Student: The site includes a glycine, offering only backbone, in a loop of a Micromonospora DUF6966 domain-containing protein.

The target is: MVEVPQSRIDWNLRRFRSALVELRELLRRHDNEHWAQWADRALTRLDAGDAAGLDYWLDAYGGMGSINDLSINWSGSLSPDREQAVYERIEELRGLCYSLAAQLKVDIQESRQQ

The starting nanobody is: QVQLVESGGGLVQPGGSLRLSCAASGFIILLVTVGWFRQDPGKEREFVAALRGSSGDTAYADSVKGRFTISRDNAKNTLYLQMNNPKPEDTAVYYCARGKGGTLYASAEDVAYWGQGTQVTVSS

Folding the sequences together gives this model.
């Protein structure tokens, strides 16, 4: 079998960016501009080569008032089933973006210490 | 503040070797694409080599393939160009460059930041 060389950092960086872009767009589409802008600022820093973009994103998580308290003000244009599906996707992306950012932070730190 | 500081330029004989360095600050090479361009007086900057920091994937201009090697040191946040078997036509000012994004590229239009340049002269 031919081996396919892969960097864990490169793979997870692509996954994180993709997931965070999707989360940003869902948040913006559903009128949560606060967290959409937070995601955008994190992406901008990361695209500029600033690993502090990962720290900035992770700072969104915590207790009261954080992204863990996220709520959506529905416009009423969607059925309850579609609202639930959107909410579930947002929750999935929120968890994925946390896990990927946390792993990337560790992996980048280790790569720079070698 | 983004800075790219080249060093290691100078006079080299044909068939010799020279190693250029580019110390980067204000960003992490690991997260972006970086590379080398060169310029003769009166000409446009010419692509030499690029490296995607996260994957280590490289691209080279046909004129330098097999002779030049781009590499980096993540701990020092430094980019290198190893120039083996240089020829008189390699004489130029060499510029370190950082791309606008993370995609591997070969065009000056995709460069967001330039270093000040270092002169390489290959004696004839």
């Amino acid at each position: 079998m031919v081996e396919v060389p892969q960097s864990r950092i490169d793979w997870n960086l692509r996954r994180f960016r993709s997931a965070l872009v999707e989360l940003r767009e869902l948040l913006r589409r559903h009128d949560n501009e606060h967290w959409a802008q937070w995601a955008d600022r994190a992406l901008t820093r990361l695209d500029a080569g600033d690993a502090a973009g990962l720290d900035y994103w992770l700072d969104a998580y915590g207790g009261m008032g954080s992204i863990n308290d996220l709520s959506i003000n529905w416009s009423g244009s969607l059925s309850p089933d579609r609202e639930q599906a959107v909410y579930e996707r947002i929750e999935e992306l929120r968890g994925l973006c946390y896990s990927l950012a946390a792993q990337l932070k560790v992996d980048i730190q280790e790569s720079r210490q070698q | 503040q983004v800075q790219l500081v080249e060093s290691g330029g100078g006079l080299v004989q044909p068939g010799g070797s020279l190693r250029l360095s580019c110390a980067a600050s204000g960003f992490i090479i690991l997260l972006v694409t970086v590379g080398w361009f060169r310029q003769d007086p009166g000409k446009e900057r010419e692509f030499v080599a690029a490296l995607r920091g996260s994957s280590g994937d490289t691209a080279y201009a046909d004129s330098v393939k097999g002779r030049f090697t781009i590499s980096r040191d993540n701990a020092k946040n430094t980019l290198y160009l190893q120039m083996n078997n240089p020829k008189p036509e390699d004489t130029a000012v060499y510029y370190c460059a950082r791309g606008k994004g993370g995609t591997l590229y070969a065009s000056a239009e995709d460069v967001a930041y330039w270093g000040q340049g270092t002169q390489v002269t290959v004696s004839s």

How do they meet?

Tutor: That glycine is G49. The binder's CDR1 lies across it and the target's hydrophobic L13, A51 and I108, while CDR2 meets target D10 and CDR3 reaches target A48. Numbering is sequential along each chain, with no antibody scheme. All structures and outcomes here are computed, not measured.

Student: The I28L, L30F mutant binds about as well as the start. True or false?

Tutor: False; predicted binding is far worse. Binder I28 pairs backbones with target G49, and L30 rests on target I108. The mutant cannot be placed reliably, and neither mutation can be singled out.

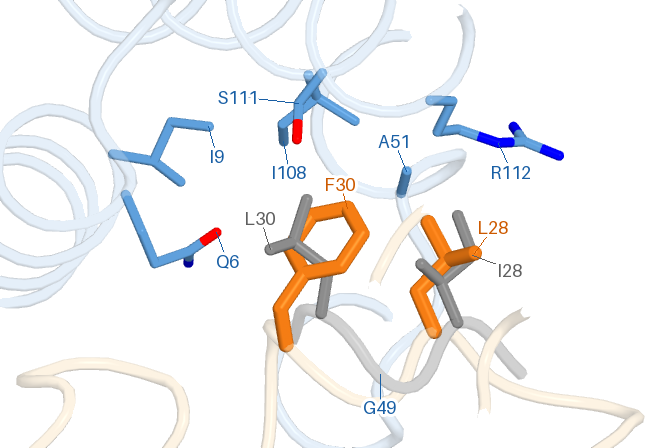
I28L and L30F, old side chains gray and new orange, with target residues including G49, I108 and R112 in blue. These views use one predicted model apiece and draw its polar contacts as dashes; the text counts only contacts that most of the models share.

Student: Is S54R neutral?

Tutor: No, it is predicted to be very detrimental. The serine hydrogen-bonds to target D10, and with arginine no dependable pose emerges. Despite its complementary charge, arginine is probably too long to replace that close contact.

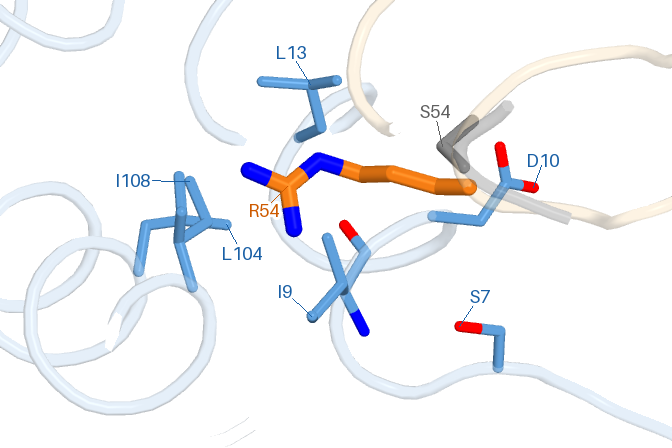
S54R overlaid on the earlier pose, near target I9, D10 and L13.

Student: Do F27Q and S55A leave binding increased, decreased or unchanged?

Tutor: Sharply decreased, in the prediction. Binder F27 covers target G49, and S55 touches target D10. Losing a flat ring against glycine may matter, but the mutations come together and the new arrangement is uncertain.

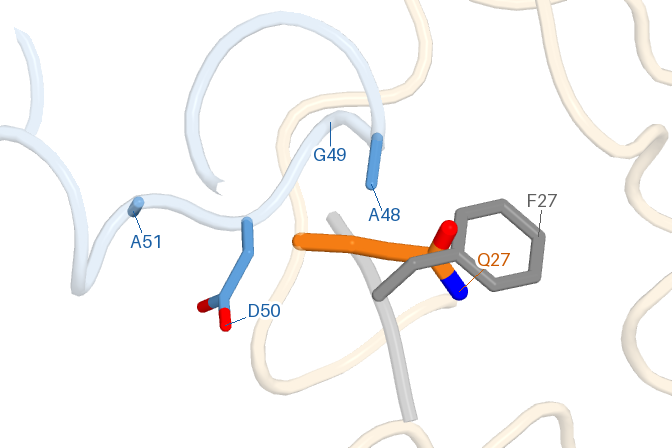
F27Q beside target A48, G49 and D50.

Student: Is it true that S55E binds about like the start?

Tutor: No, it is modelled as far worse, with no trustworthy pose. Serine sits against target D10, where a larger side chain may crowd, and glutamate also brings like charges together.

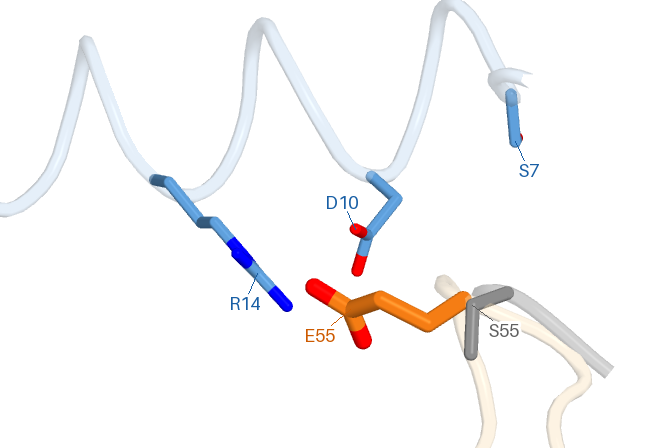
S55E overlaid on the earlier pose, near target S7, D10 and R14.

Student: Are G99I and A106P neutral together?

Tutor: No, they are predicted to help, and both enter the baseline. Neither CDR3 position contacts the target steadily, before or after, so contacts don't explain it. Both mutations restrict backbone freedom and might steady the loop.

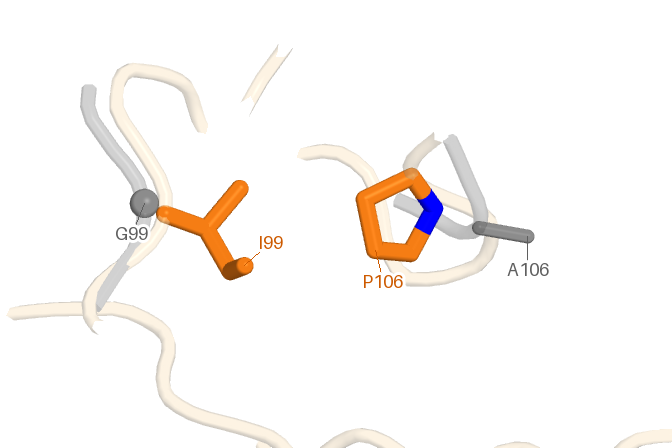
G99I and A106P, with no target residue close enough to draw.

Student: How would you classify F27P with R98K?

Tutor: Expected binding is greatly decreased. In the baseline, F27 covers target G49 and R98 hydrogen-bonds to the backbone of target A48. Proline lacks the aromatic face and lysine the guanidinium group; without a reliable pose, either could be responsible.

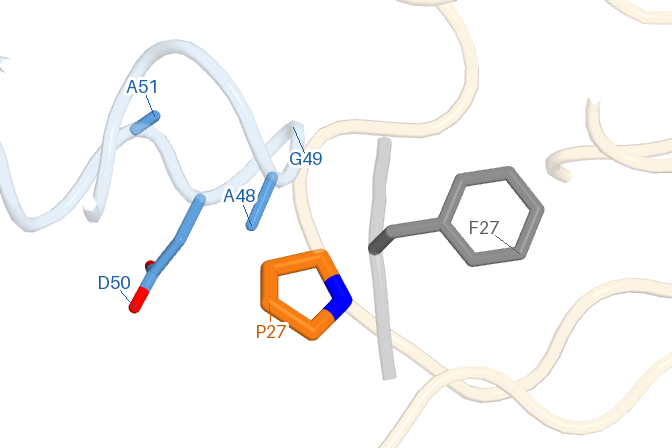
F27P overlaid on the earlier pose, beside target A48 and G49.

Student: G53H roughly matches the baseline. True or false?

Tutor: False; it is predicted to bind far worse and has no clear placement. The glycine's backbone hydrogen-bonds to target Q6, a close approach that may leave no room for a ring.

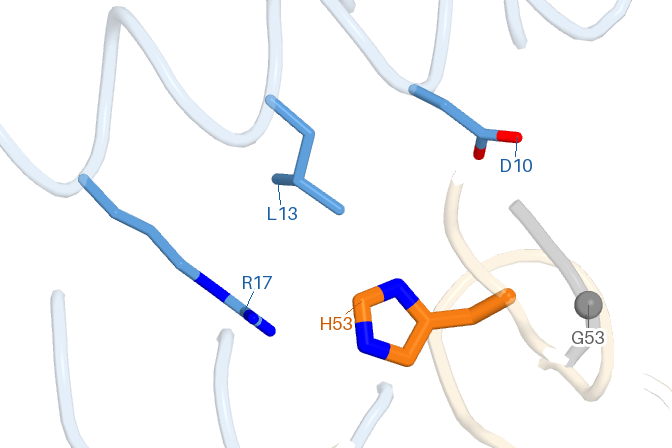
G53H near target D10, L13 and R17.

Student: Is D57S with K100Q a neutral change?

Tutor: Yes, predicted binding is about the same, and the baseline stays. Neither the charged originals nor their polar replacements keep any lasting contact with the target.

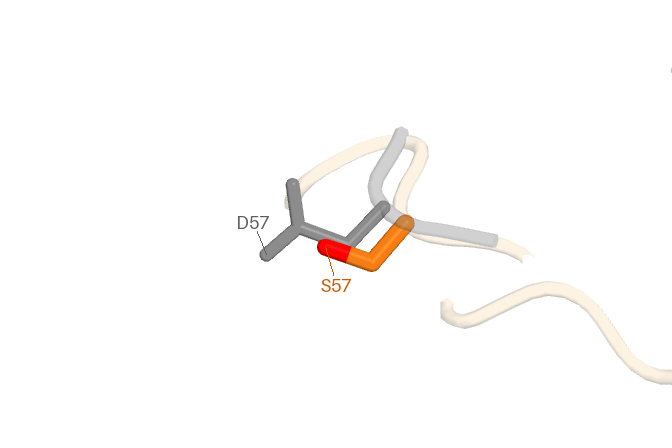
D57S, with no target residue close enough to draw.

Student: Does L31H raise binding, lower it or leave it alone?

Tutor: It lowers computed binding drastically, leaving the pose unresolved. Binder L31 nestles among target L13, L46, G49 and A51, a nonpolar patch that probably cannot satisfy histidine's polar nitrogens.

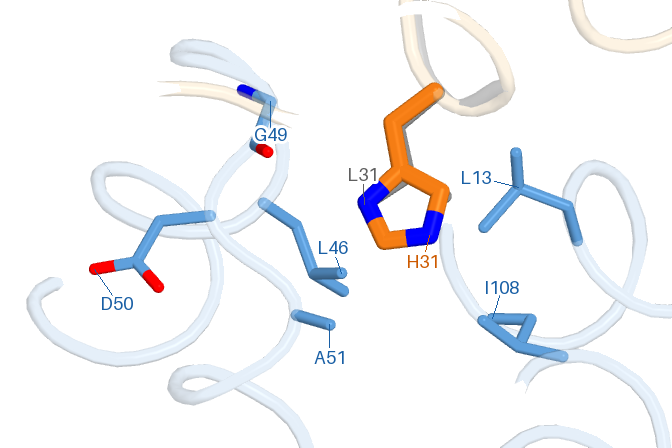
L31H overlaid on the earlier pose, among target L13, L46, G49 and A51.

Student: Does the S55G, R98L mutant bind about as well as the baseline?

Tutor: No, it is predicted to bind worse. Leucine loses arginine's hydrogen bond to target A48. Binder G55 gains a backbone hydrogen bond and R72 a salt bridge, both with target D10, but binder G53 and S54 lose their bonds to target Q6, and S54 its bond to D10. The new contacts apparently don't repay the losses.

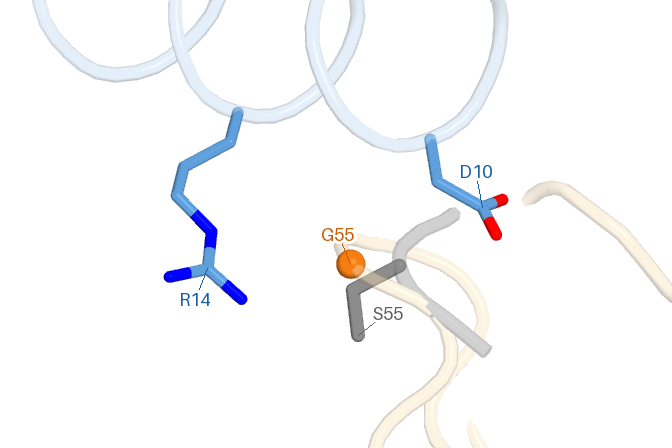
S55G near target D10 and R14, with the old binder overlaid on the new pose.

Student: Is I28L alone neutral?

Tutor: No, it is modelled as beneficial and joins the baseline. Leucine keeps the backbone bond to target G49 and the packing against target R112. It gives up target A51, while binder L31 gains target I108, so the shifted branch may let CDR1 settle better. This points to L30F in the earlier pair's loss, though the background differs.

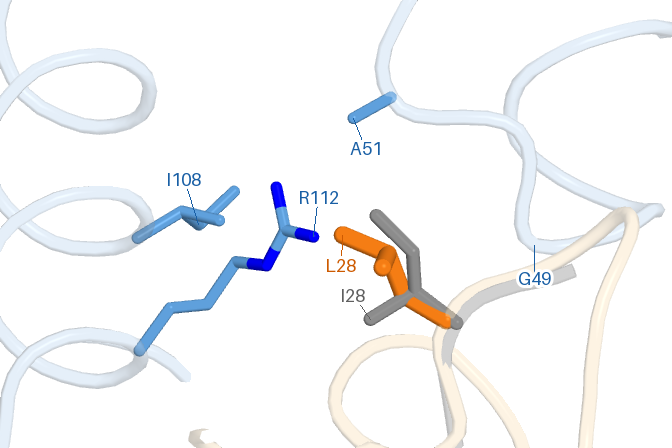
I28L among target G49, A51, I108 and R112.

Student: With T33V, is binding increased, decreased or unchanged?

Tutor: Increased, by prediction, so it is carried forward. Neither residue touches the target consistently, leaving the gain unexplained. Swapping a hydroxyl for a methyl might improve the binder's own packing.

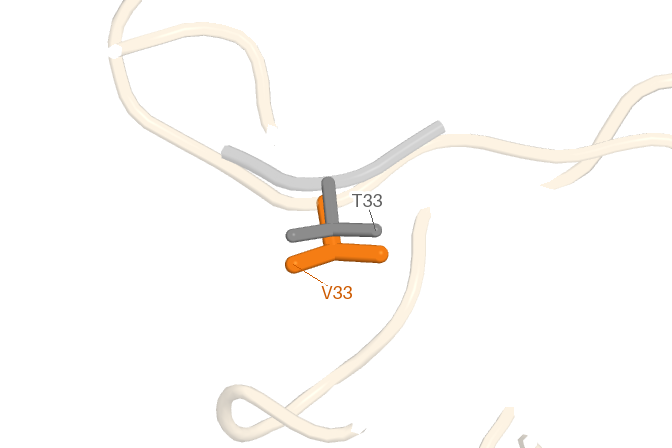
T33V, with no target residue close enough to draw.

Student: F27I and the baseline bind about equally. True or false?

Tutor: False; the mutant is expected to bind worse. Phenylalanine lies against target G49, whereas isoleucine only grazes it and A48. Binder R98 also shifts its hydrogen bond from target A48 to D47. A flat ring seems to matter beyond hydrophobicity alone.

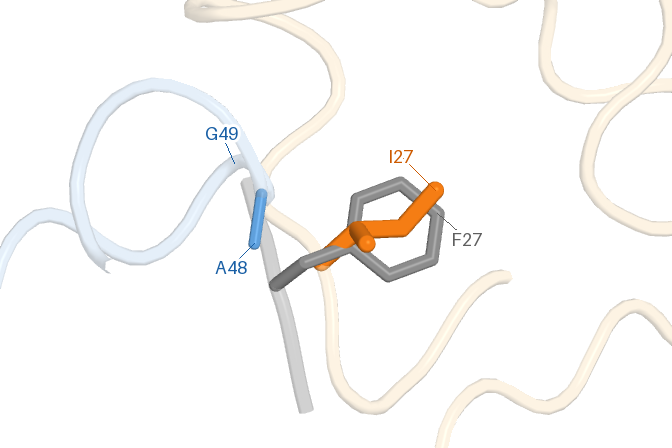
F27I beside target A48 and G49.

Student: Is L28Y with L31W neutral?

Tutor: No, it is highly detrimental in the prediction, with no convincing pose. Binder L28 leans on target R112, and L31 fits among target L13, G49, A51 and I108. Either large ring could overfill its space.

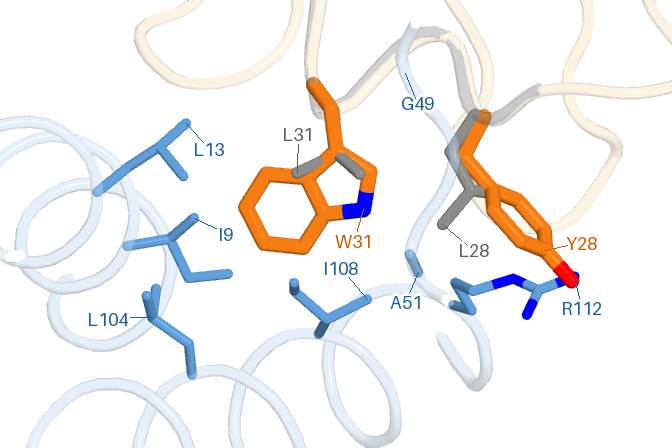
L28Y and L31W overlaid on the earlier pose, near target L13, G49, I108 and R112.

Student: How do you classify L28N with A108P?

Tutor: As a large decrease in modelled binding. Asparagine keeps the backbone bond to target G49 but loses the packing on target R112. Binder position 108 has no steady contact either way. The lost packing is a plausible cause, though proline could also disturb CDR3.

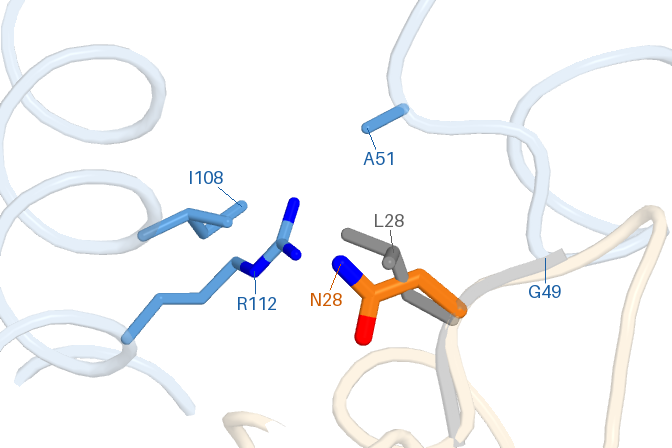
L28N among target G49, A51, I108 and R112.

Student: Is it true that S55Y binds about like the baseline?

Tutor: No, predicted binding is far worse. Tyrosine still touches target D10 and adds target S7, so contacts alone don't explain it. As with glutamate, bulk may be unwelcome here.

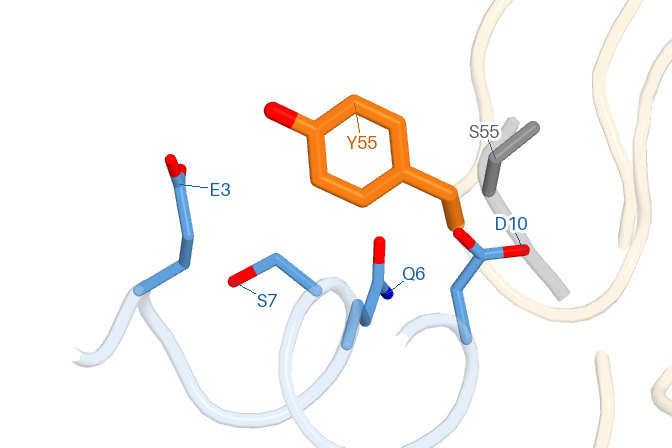
S55Y near target E3, Q6, S7 and D10.

Student: Are L31I and S54L neutral together?

Tutor: No, they are predicted to be very harmful, and the placement becomes uncertain. Leucine cannot make serine's side-chain hydrogen bond to target D10, and isoleucine may fit less well beside target L13. Their effects cannot be separated.

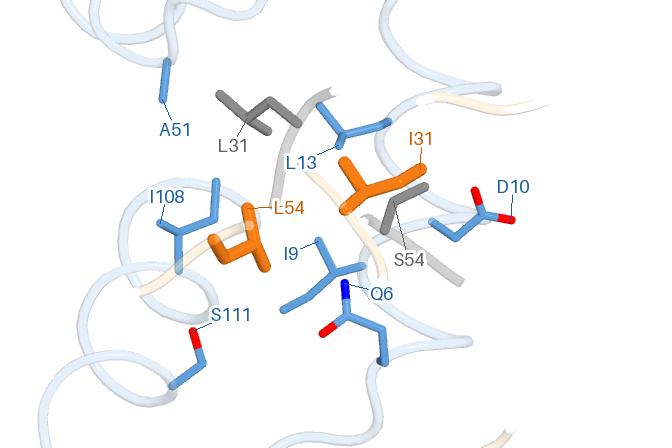
L31I and S54L near target D10, L13, A51 and I108.

Student: Does L30Y increase binding, decrease it or leave it unchanged?

Tutor: It greatly decreases expected binding, with no reliable pose. Leucine rests against target I108, and this result, alongside the mutant containing L30F, suggests an aromatic ring fits poorly there.

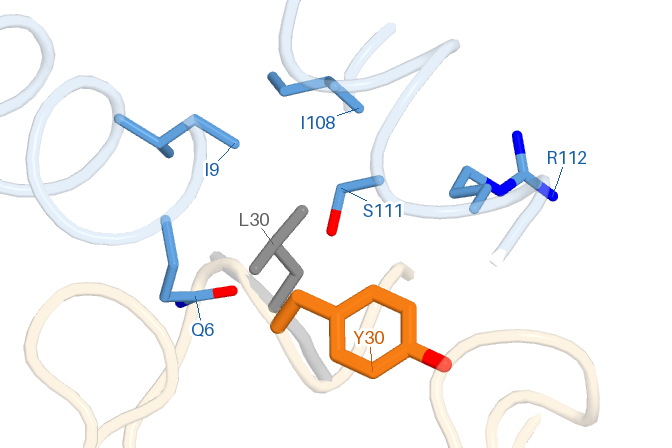
L30Y overlaid on the earlier pose, near target I9, I108 and S111.

Student: Which design comes out best?

Tutor: The one carrying I28L, T33V, G99I and A106P, predicted to bind far better than the start, with a confidently modelled interface.

Its sequence is: QVQLVESGGGLVQPGGSLRLSCAASGFLILLVVVGWFRQDPGKEREFVAALRGSSGDTAYADSVKGRFTISRDNAKNTLYLQMNNPKPEDTAVYYCARIKGGTLYPSAEDVAYWGQGTQVTVSS

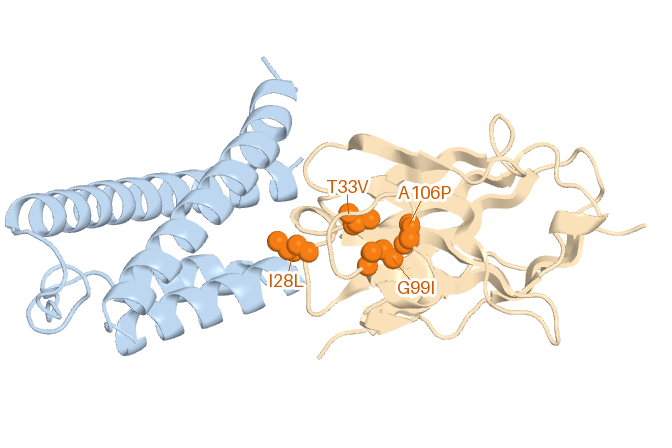
The final complex, target pale blue and binder pale orange, with side chains that differ from the start as orange spheres.

Student: What does this target want from a binder?

Tutor: The predictions favor a hydrophobic CDR1 of particular shape: a ring at 27 over target G49, leucine at 28 pairing backbones with G49 and touching target R112, and leucines at 30 and 31 on the patch around target I108 and L13. In CDR2 they favor small residues, G53, S54 and S55, against target Q6 and D10. Binder R98 adds a hydrogen bond to target A48, and framework N74 one to target S111.

They disfavor bulk in that CDR2 turn, and rings or polar groups in place of the CDR1 leucines, although several of those appear only in pairs. The predicted gains come from subtle reshaping at position 28 and from nonpolar residues at loop positions with no steady target contact.